# Designing a nanobody against a bacterial HMA domain-containing protein

The binder covers a patch of this bacterial HMA domain-containing protein where a helix runs beside a beta strand. The helical side offers proline and tyrosine rings, while the strand offers backbone hydrogen bonds and acidic side chains.

Target sequence: MKSIVLALATALTATAAWAGEQTVIVEVTGLTCPSCPYIAADAIKSLETVQILEVDYDAAAQLARYTVTYDDDVTSAAAVATASDGFGYPGRIVGDDGS

Starting nanobody: QVQLVESGGGLVQAGGSLRLSCAASGRSISDFIVGWFRQAPGKEREIVGAIDGEGVIKYYADSVRGRVTISRDYAQNTVYLQMNSLKPEDTAVYYCAANSRGYDGDWLAEEEYDYWGQGTQVTVSS

A model of the two together, with the target as the first chain:
């Protein structure tokens, strides 16, 4: 397992972790237009406690990877992952889960 | 109005790294999507990547994905393009540009960018 979660480091969002805070990467597909990742971002941010630290939009693959934090006492990885489904932008959890 | 000045270009060996800077004056970079473009000799200008006003949403072209990173420094009103693992094919004049039209348009298209720097030359020797 390449859990770099602690390592580092340089990629570090200077985020403060709260008790119950989790960080996941949500891969959202169906993003056929340059405005689509913003629409999906708004859907994800509509959930309580959810913040988006970074989005890597891959226009050629029609997907984006959202680095998202949330309070797992308030919401869940499943809710975050599916927040944009209703707009036609299916999501799934990927990336480092070092939890 | 915003003025953009690129710096940091130069000659570098293949496999090397270079950081380009786009210093803005007149308005805050938070007002714009900032794009980096490049034009190699004999080719059309192409987008390299872009970063939104909040510094959250980023795009990288396939030709550079995994090798470049765009970031912002709001205190310096500057956007950076960090380029690693440079290849001779990366040789070009690099331009930064600012798009004030917002996300509803095609912010990957150079025609949506209203303000441009003068460009900085990057030459990657083999």
């Amino acid at each position: 397992m390449k859990s770099i979660v602690l390592a580092l480091a340089t990629a570090l969002t200077a985020t403060a972790a709260w008790a119950g805070e989790q960080t996941v990467i949500v891969e959202v597909t169906g993003l056929t237009c340059p405005s689509c990742p913003y629409i999906a971002a708004d859907a994800i941010k509509s959930l309580e406690t959810v913040q988006i630290l970074e989005v890597d939009y891959d226009a050629a693959a029609q997907l984006a990877r959202y680095t998202v934090t949330y309070d797992d006492d308030v919401t869940s990885a499943a809710a975050v992952a599916t927040a944009s489904d209703g707009f036609g932008y299916p999501g799934r959890i990927v990336g480092d889960d070092g939890s | 109005q915003v003025q953009l000045v690129e710096s940091g270009g130069g000659l570098v060996q293949a496999g090397g790294s270079l950081r380009l800077s786009c210093a803005a004056s007149g308005r805050s970079i938070s007002d714009f999507i900032v794009g980096w473009f490049r034009q190699a000799p004999g080719k059309e200008r192409e987008i390299v990547g872009a970063i939104d006003g909040e510094g959250v949403i980023k795009y990288y072209a396939d030709s550079v994905r995994g090798r470049v990173t765009i970031s912002r420094d709001y205190a310096q009103n500057t956007v950076y393009l960090q380029m690693n693992s440079l290849k001779p094919e990366d040789t070009a004049v690099y331009y930064c540009a600012a798009n004030s039209r917002g996300y509803d348009g095609d912010w990957l298209a150079e025609e949506e960018y209203d303000y441009w720097g003068q460009g900085t030359q990057v030459t990657v020797s083999s």

All structures and binding outcomes here come from a predictive model, and none is measured in an assay. Numbering is sequential along each chain rather than by an antibody scheme.

The nanobody's CDR2 (including positions 52–59) pairs with the target's strand, and its CDR3 (including 101–108) reaches toward target P34 and Y38. Every swap is in the binder, and each variant is compared with the baseline, the best design so far.

## 1. Y59R

Binder Y59 rests against target Y57 and A59. What happens with arginine there?

Prediction: Affinity is expected to fall sharply, and the model finds no reliable placement for the binder. A flexible, charged chain probably substitutes poorly for a ring against these uncharged neighbors.

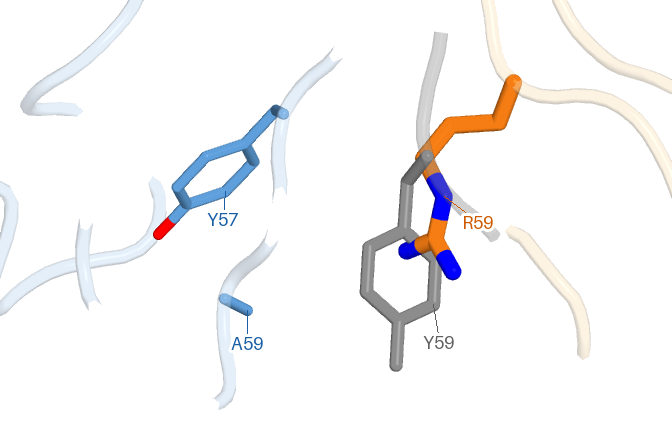
Y59R beside target Y57 and A59, with the old side chain gray, the new one orange and target residues blue. Each close-up shows one of several predicted models, with close polar atoms joined by dashes; a bond that most other predictions lack is treated as absent in the text.

## 2. V56H

Binder V56 touches target E54 and shares a backbone hydrogen bond with target V55. How does histidine fare?

Prediction: The swap is highly damaging in the model, leaving the docking uncertain. Valine favors strand geometry, so losing it may unsettle the pairing, though no dependable contacts confirm this.

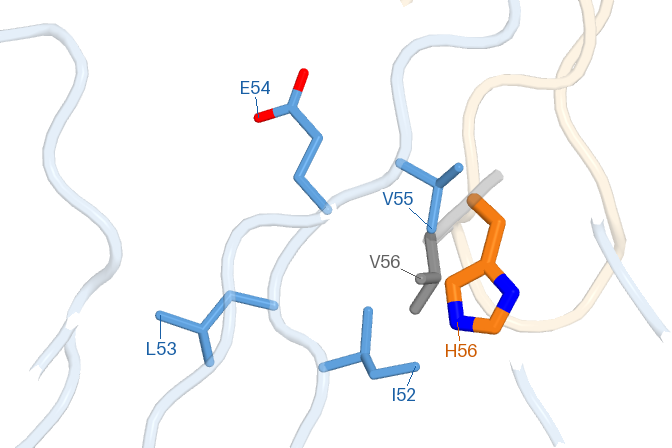
V56H laid onto the earlier pose, with target I52, L53, E54 and V55.

## 3. Y59W

What if a larger ring replaces binder Y59 against target Y57 and A59?

Prediction: The variant is a far poorer predicted binder. Tryptophan keeps target Y57 but loses A59, and binder R65, in the framework, loses its salt bridge to target D58. The extra bulk may displace this end of the interface.

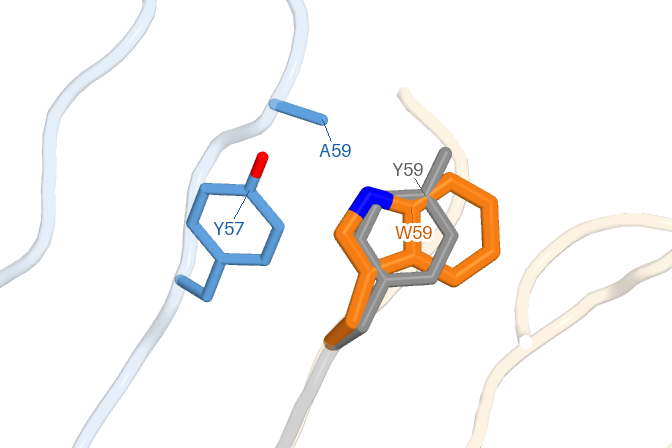
Y59W with target Y57 and A59.

## 4. V56R, Y59E, Y103R

Binder V56 meets target E54 and V55, binder Y59 meets target Y57 and A59, and binder Y103 leans on target Y38. Can charged residues serve instead?

Prediction: Binding is much less likely by the model, which settles on no clear pose. Charges may be costly where uncharged surfaces meet, but the swaps cannot be judged separately.

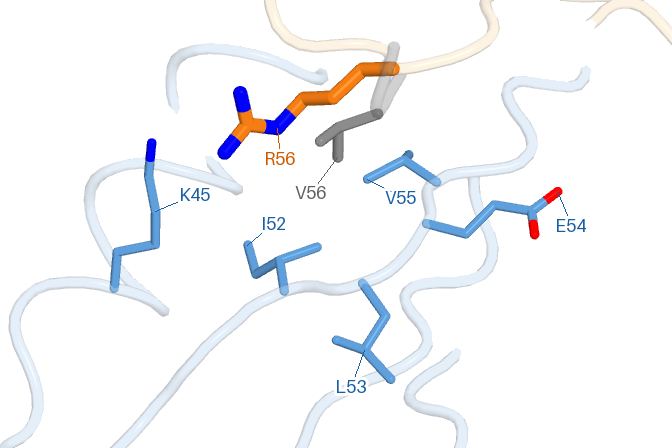
V56R laid onto the earlier pose, with target K45, I52, L53, E54 and V55.

## 5. V56M, Y59W, Y103A, L108T

Binder V56 and Y59 lie along the target's strand, while Y103 and L108 cover target Y38 and P34. What follows from changing them together?

Prediction: The set is expected to hurt greatly, and no trustworthy complex emerges. Y59W already hurts alone, and the smaller CDR3 side chains may give up further packing.

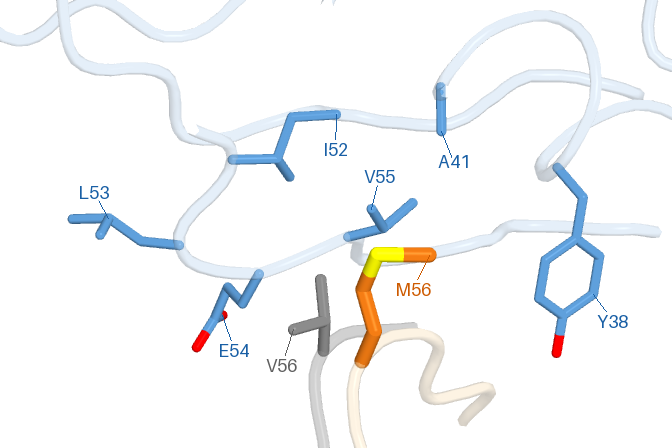
V56M with target Y38, A41, I52, L53, E54 and V55.

## 6. V56G, Y59T, L108R

These swaps replace the binder side chains touching target E54, target Y57 and A59, and target P34, respectively. How does the interface respond?

Prediction: Modelled affinity drops steeply, and the binder's position becomes unclear. Glycine's flexibility, the missing ring and a charge beside proline are all plausible causes.

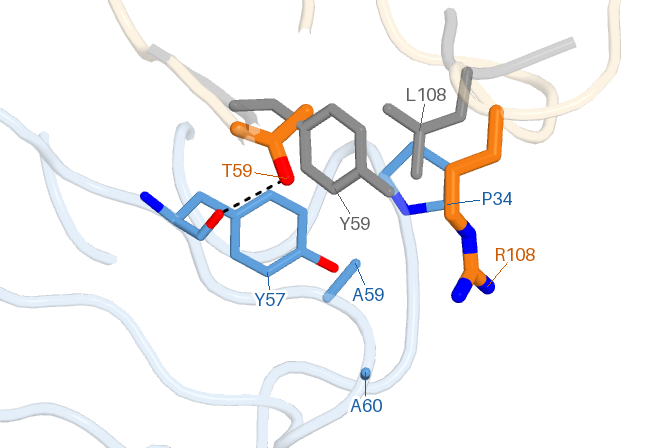
Y59T and L108R with target P34, Y57, A59 and A60.

## 7. I57W, G105F, L108M

Binder I57 contacts target Y38 and V55, G105 grazes target P34, and L108 sits against that proline. What do these replacements bring?

Prediction: The combination is predicted to be very damaging. W57 adds target P37 and A41, and binder Y60 reaches target D56, but neither F105 nor M108 holds a contact. Binder W107 loses its hydrogen bond to the P34 backbone, binder D52 leaves target Y38, and binder Y59 leaves target A59. The losses apparently outweigh the gains.

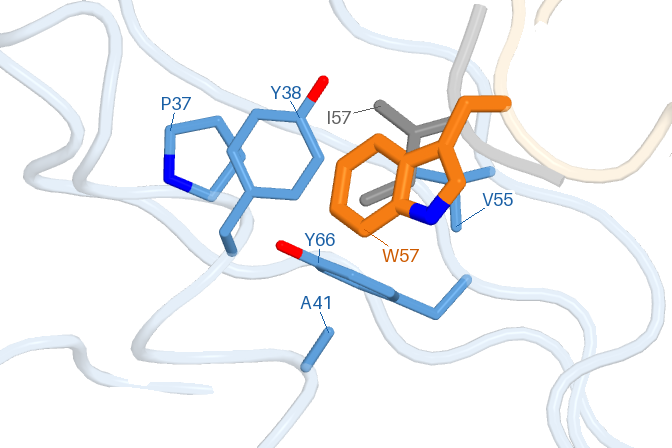
I57W with target P37, Y38, A41, V55 and Y66.

## 8. V56H, I57V, Y59V

Binder V56, I57 and Y59 together touch target Y38, E54, V55, Y57 and A59. What does this reshaping of CDR2 do?

Prediction: It gives a much poorer predicted binder with no dependable pose. V56H alone does similar harm, so little can be learned about the new valines.

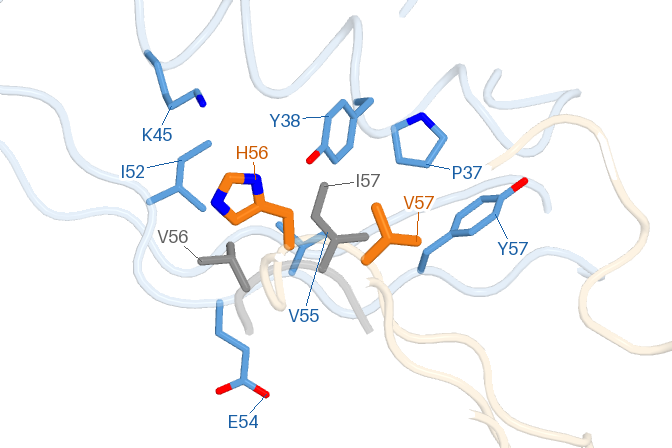
V56H and I57V with target P37, Y38, K45, I52, E54, V55 and Y57.

## 9. D52Y, I57W, K58W, Y103I

Binder D52, I57 and Y103 surround target Y38. Binder K58 forms a salt bridge with target E54 and backbone bonds with target V55 and Y57. How does a more aromatic CDR2 fare?

Prediction: The variant is far less likely to bind, by the model, and its docking is unresolved. Crowding and the removed lysine charge could both contribute.

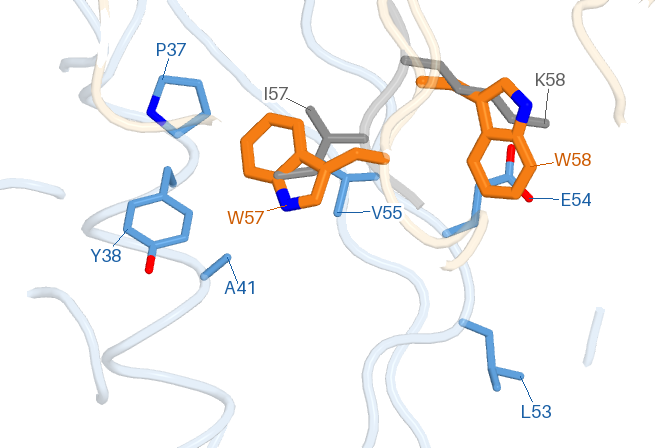
K58W and I57W with target P37, Y38, A41, L53, E54 and V55.

## 10. I57F

Binder I57 lies between target Y38 and V55. What does phenylalanine do here?

Prediction: The swap is expected to help, and it enters the baseline. F57 keeps both neighbors and adds target P37 and A41, although binder D52 loses touch with Y38. The flat, nonpolar ring probably fills the hollow between helix and strand more completely.

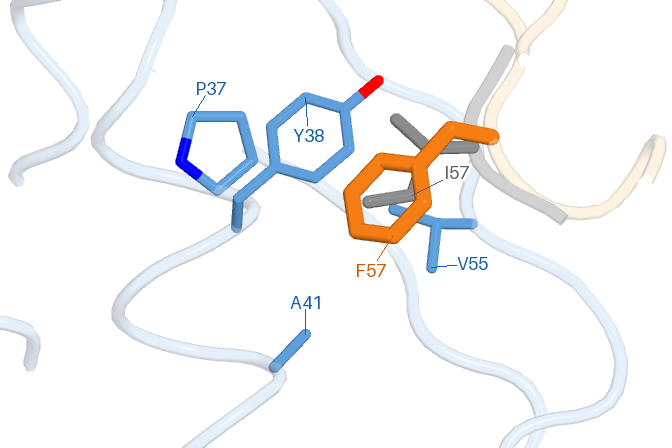
I57F with target P37, Y38, A41 and V55.

## 11. V34N, R101S, D104R, L108I

Binder V34, in CDR1, and R101 make no lasting target contact. D104 brushes target S35, and L108 rests on target P34. What is the combined effect?

Prediction: Computed affinity increases, and all these swaps carry forward. N34 and S101 stay clear of the target, R104 only skims S35, I108 keeps P34, and binder Y103 leaves target Y38. These contacts do not explain the gain.

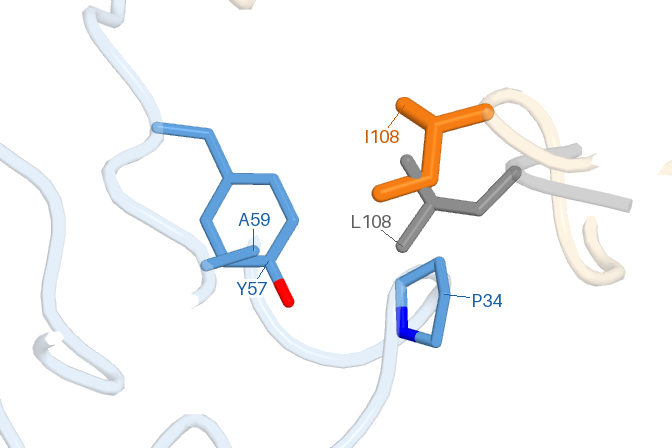
L108I with target P34, Y57 and A59.

## 12. G53K, G102D, Y103S

In the current baseline, binder G53, G102 and Y103 all lack a persistent target contact. Does changing them matter?

Prediction: This is a better predicted binder and becomes the baseline. K53 and D102 remain off the target, while S103 meets target Y38. Binder D52 now hydrogen-bonds to Y38, and binder R104 gains a salt bridge with target D42. The swaps may jointly reshape the loops, positioning residues that are already there.

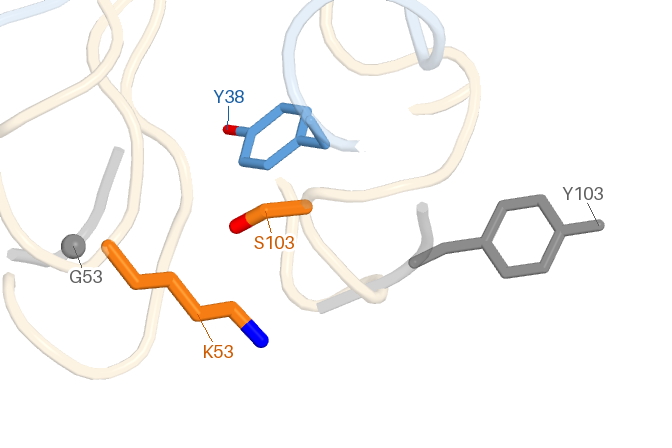
Y103S and G53K near target Y38, with the old binder laid onto the new pose.

## 13. V56I, F57I, R104G

Binder V56 meets target E54 and V55, and F57 meets target P37, Y38, A41 and V55. R104 lies against target Y38 and pairs with D42, close to the like-charged K45. What do these swaps change?

Prediction: Modelled affinity decreases greatly. I56 preserves valine's contacts, but I57 gives up P37 and A41, G104 makes no stable contact, and binder D52 loses its bond to Y38. A looser hold on the helix is the likely cause.

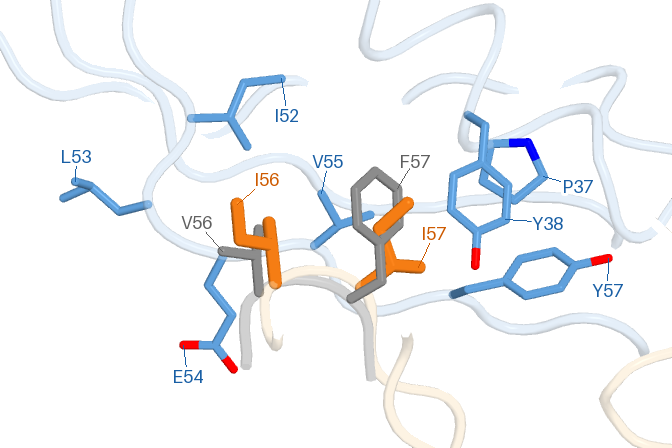
F57I and V56I with target P37, Y38, I52, L53, E54, V55 and Y57.

## 14. Y59H

Binder Y59 still lies against target Y57 and A59. How does a smaller ring do?

Prediction: Histidine is predicted to be tolerated, with no clear change, so the baseline keeps tyrosine. H59 retains A59 and hydrogen-bonds to the backbone of target Y57, perhaps offsetting the lost packing against that residue.

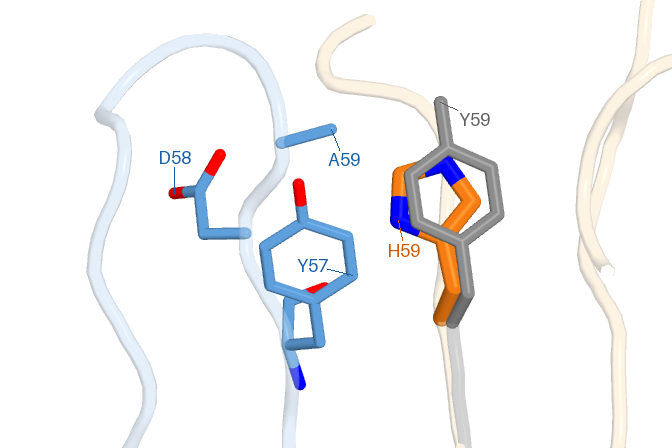
Y59H with target Y57, D58 and A59.

## 15. V56I, F57I, S103Y, I108L

Binder V56 pairs with the target's strand, F57 spans strand and helix, S103 touches target Y38, and I108 touches target P34. What results from isoleucines in CDR2 and the original residues at 103 and 108?

Prediction: The set is expected to hurt. I56 behaves like valine, and I57 again loses target P37 and A41. Y103 only grazes target S35, L108 only grazes target Y57 and A59, and binder D52 touches Y38 without its hydrogen bond. The decline is milder than in variant 13, hinting that R104 helps, though other differences prevent a clean comparison.

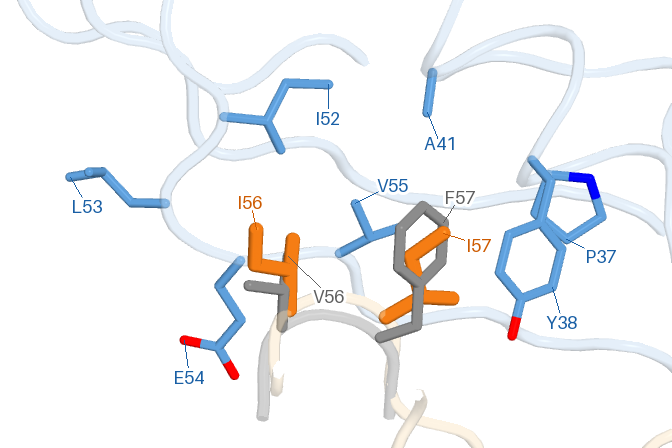
F57I and V56I with target P37, Y38, A41, I52, L53, E54 and V55.

## 16. D52S, F57L, Y59L

Binder D52 hydrogen-bonds to target Y38, F57 sits beside that tyrosine, and Y59 covers target Y57 and A59. Can serine and leucines take over?

Prediction: The model makes binding much less likely and cannot place the binder with confidence. Leucine is nonpolar but lacks a flat face, which may matter at either position, as may losing the aspartate.

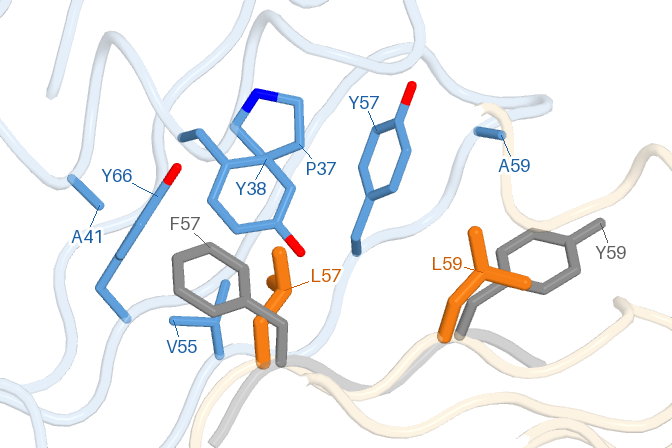
F57L and Y59L with target P37, Y38, A41, V55, Y57, A59 and Y66.

## 17. K58I, R104S, W107L, I108Y

Binder K58 touches target E54 and bonds to the strand's backbone, while R104 pairs with target D42. W107 nestles among target P34, Y38 and Y57, bonding to the backbone of P34, which I108 also touches. What happens when all are replaced?

Prediction: The variant is a far poorer predicted binder, without a credible pose. Serine cannot form R104's salt bridge, and leucine lacks tryptophan's broad ring and side-chain hydrogen-bond donor, but no single cause is isolated.

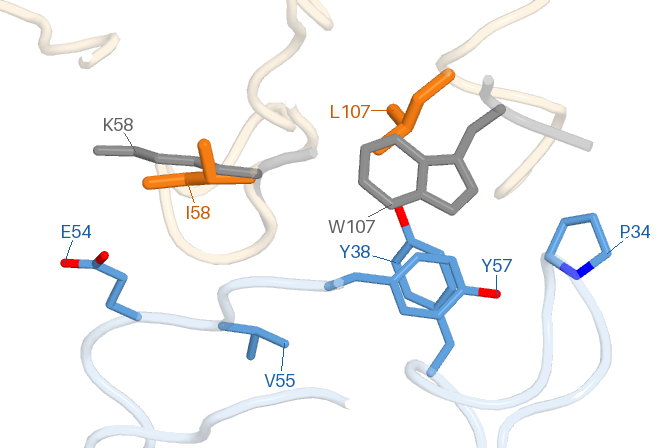
K58I and W107L with target P34, Y38, E54, V55 and Y57.

## 18. D52V, V56Y, F57I

Binder D52 bonds to target Y38, V56 meets target E54 and V55, and F57 reaches target P37, Y38, A41 and V55. What if the ring sits at 56 instead, with valine at 52?

Prediction: Computed affinity decreases. Y56 keeps the backbone bond and contacts target A41, I52 and V55, so a large residue can fit here. However, V52 touches Y38 without hydrogen bonding, and I57 retains only Y38 and V55. The new ring apparently does not compensate.

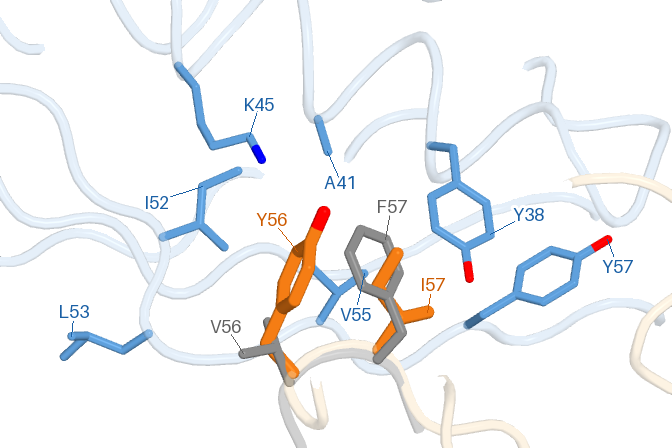
V56Y and F57I with target Y38, A41, K45, I52, L53, V55 and Y57.

## 19. Y59F

Binder Y59 presses against target Y57 and A59. Does its hydroxyl matter?

Prediction: Expected affinity is essentially unchanged, and the baseline stands. Phenylalanine keeps both contacts, suggesting that the ring does the work.

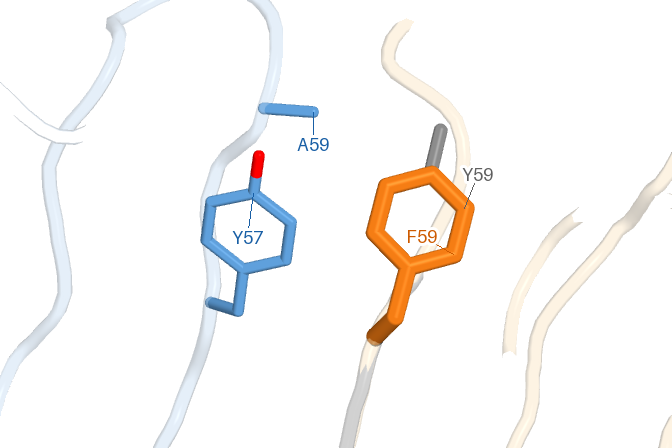
Y59F with target Y57 and A59.

## What this target wants from a binder

The best design is variant 12, a far better predicted binder than the start, with a confidently modelled interface. It carries V34N, G53K, I57F, R101S, G102D, Y103S, D104R and L108I.

Final nanobody: QVQLVESGGGLVQAGGSLRLSCAASGRSISDFINGWFRQAPGKEREIVGAIDKEGVFKYYADSVRGRVTISRDYAQNTVYLQMNSLKPEDTAVYYCAANSSDSRGDWIAEEEYDYWGQGTQVTVSS

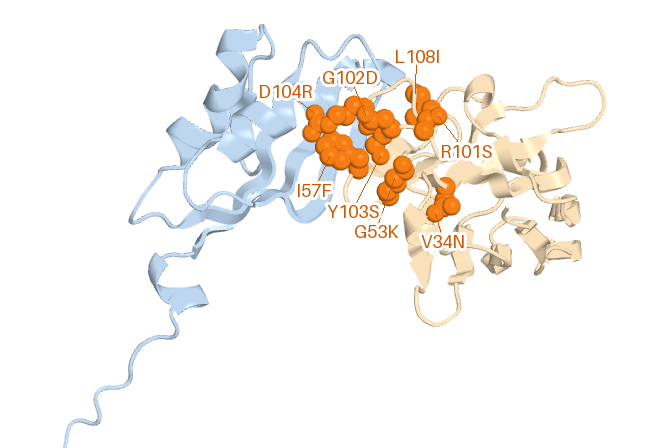
The final complex, with the target pale blue, the binder pale orange and side chains that differ from the start as orange spheres.

The predictions favor a CDR2 that pairs with target V55 and Y57 through the backbone of binder V56 and K58. Phenylalanine at binder 57, reaching target P37, Y38, A41 and V55, is the only gain traced to a single swap. Binder 59 suits a modest ring: tyrosine, phenylalanine or histidine.

On the helical side, the favored design uses binder D52 to hydrogen-bond to target Y38, a small S103 beside that ring, and R104 to pair with target D42. Binder W107 and the nonpolar I108 cover target P34, while the positive R65 pairs with target D56 and D58. These roles rest on modelled contacts and combined swaps, so their individual worth is less certain.

The predictions argue against arginine or tryptophan at binder 59, histidine at 56 and a return to isoleucine at 57. They also discourage combinations that gain packing at the expense of the hydrogen bonds to target P34 or Y38.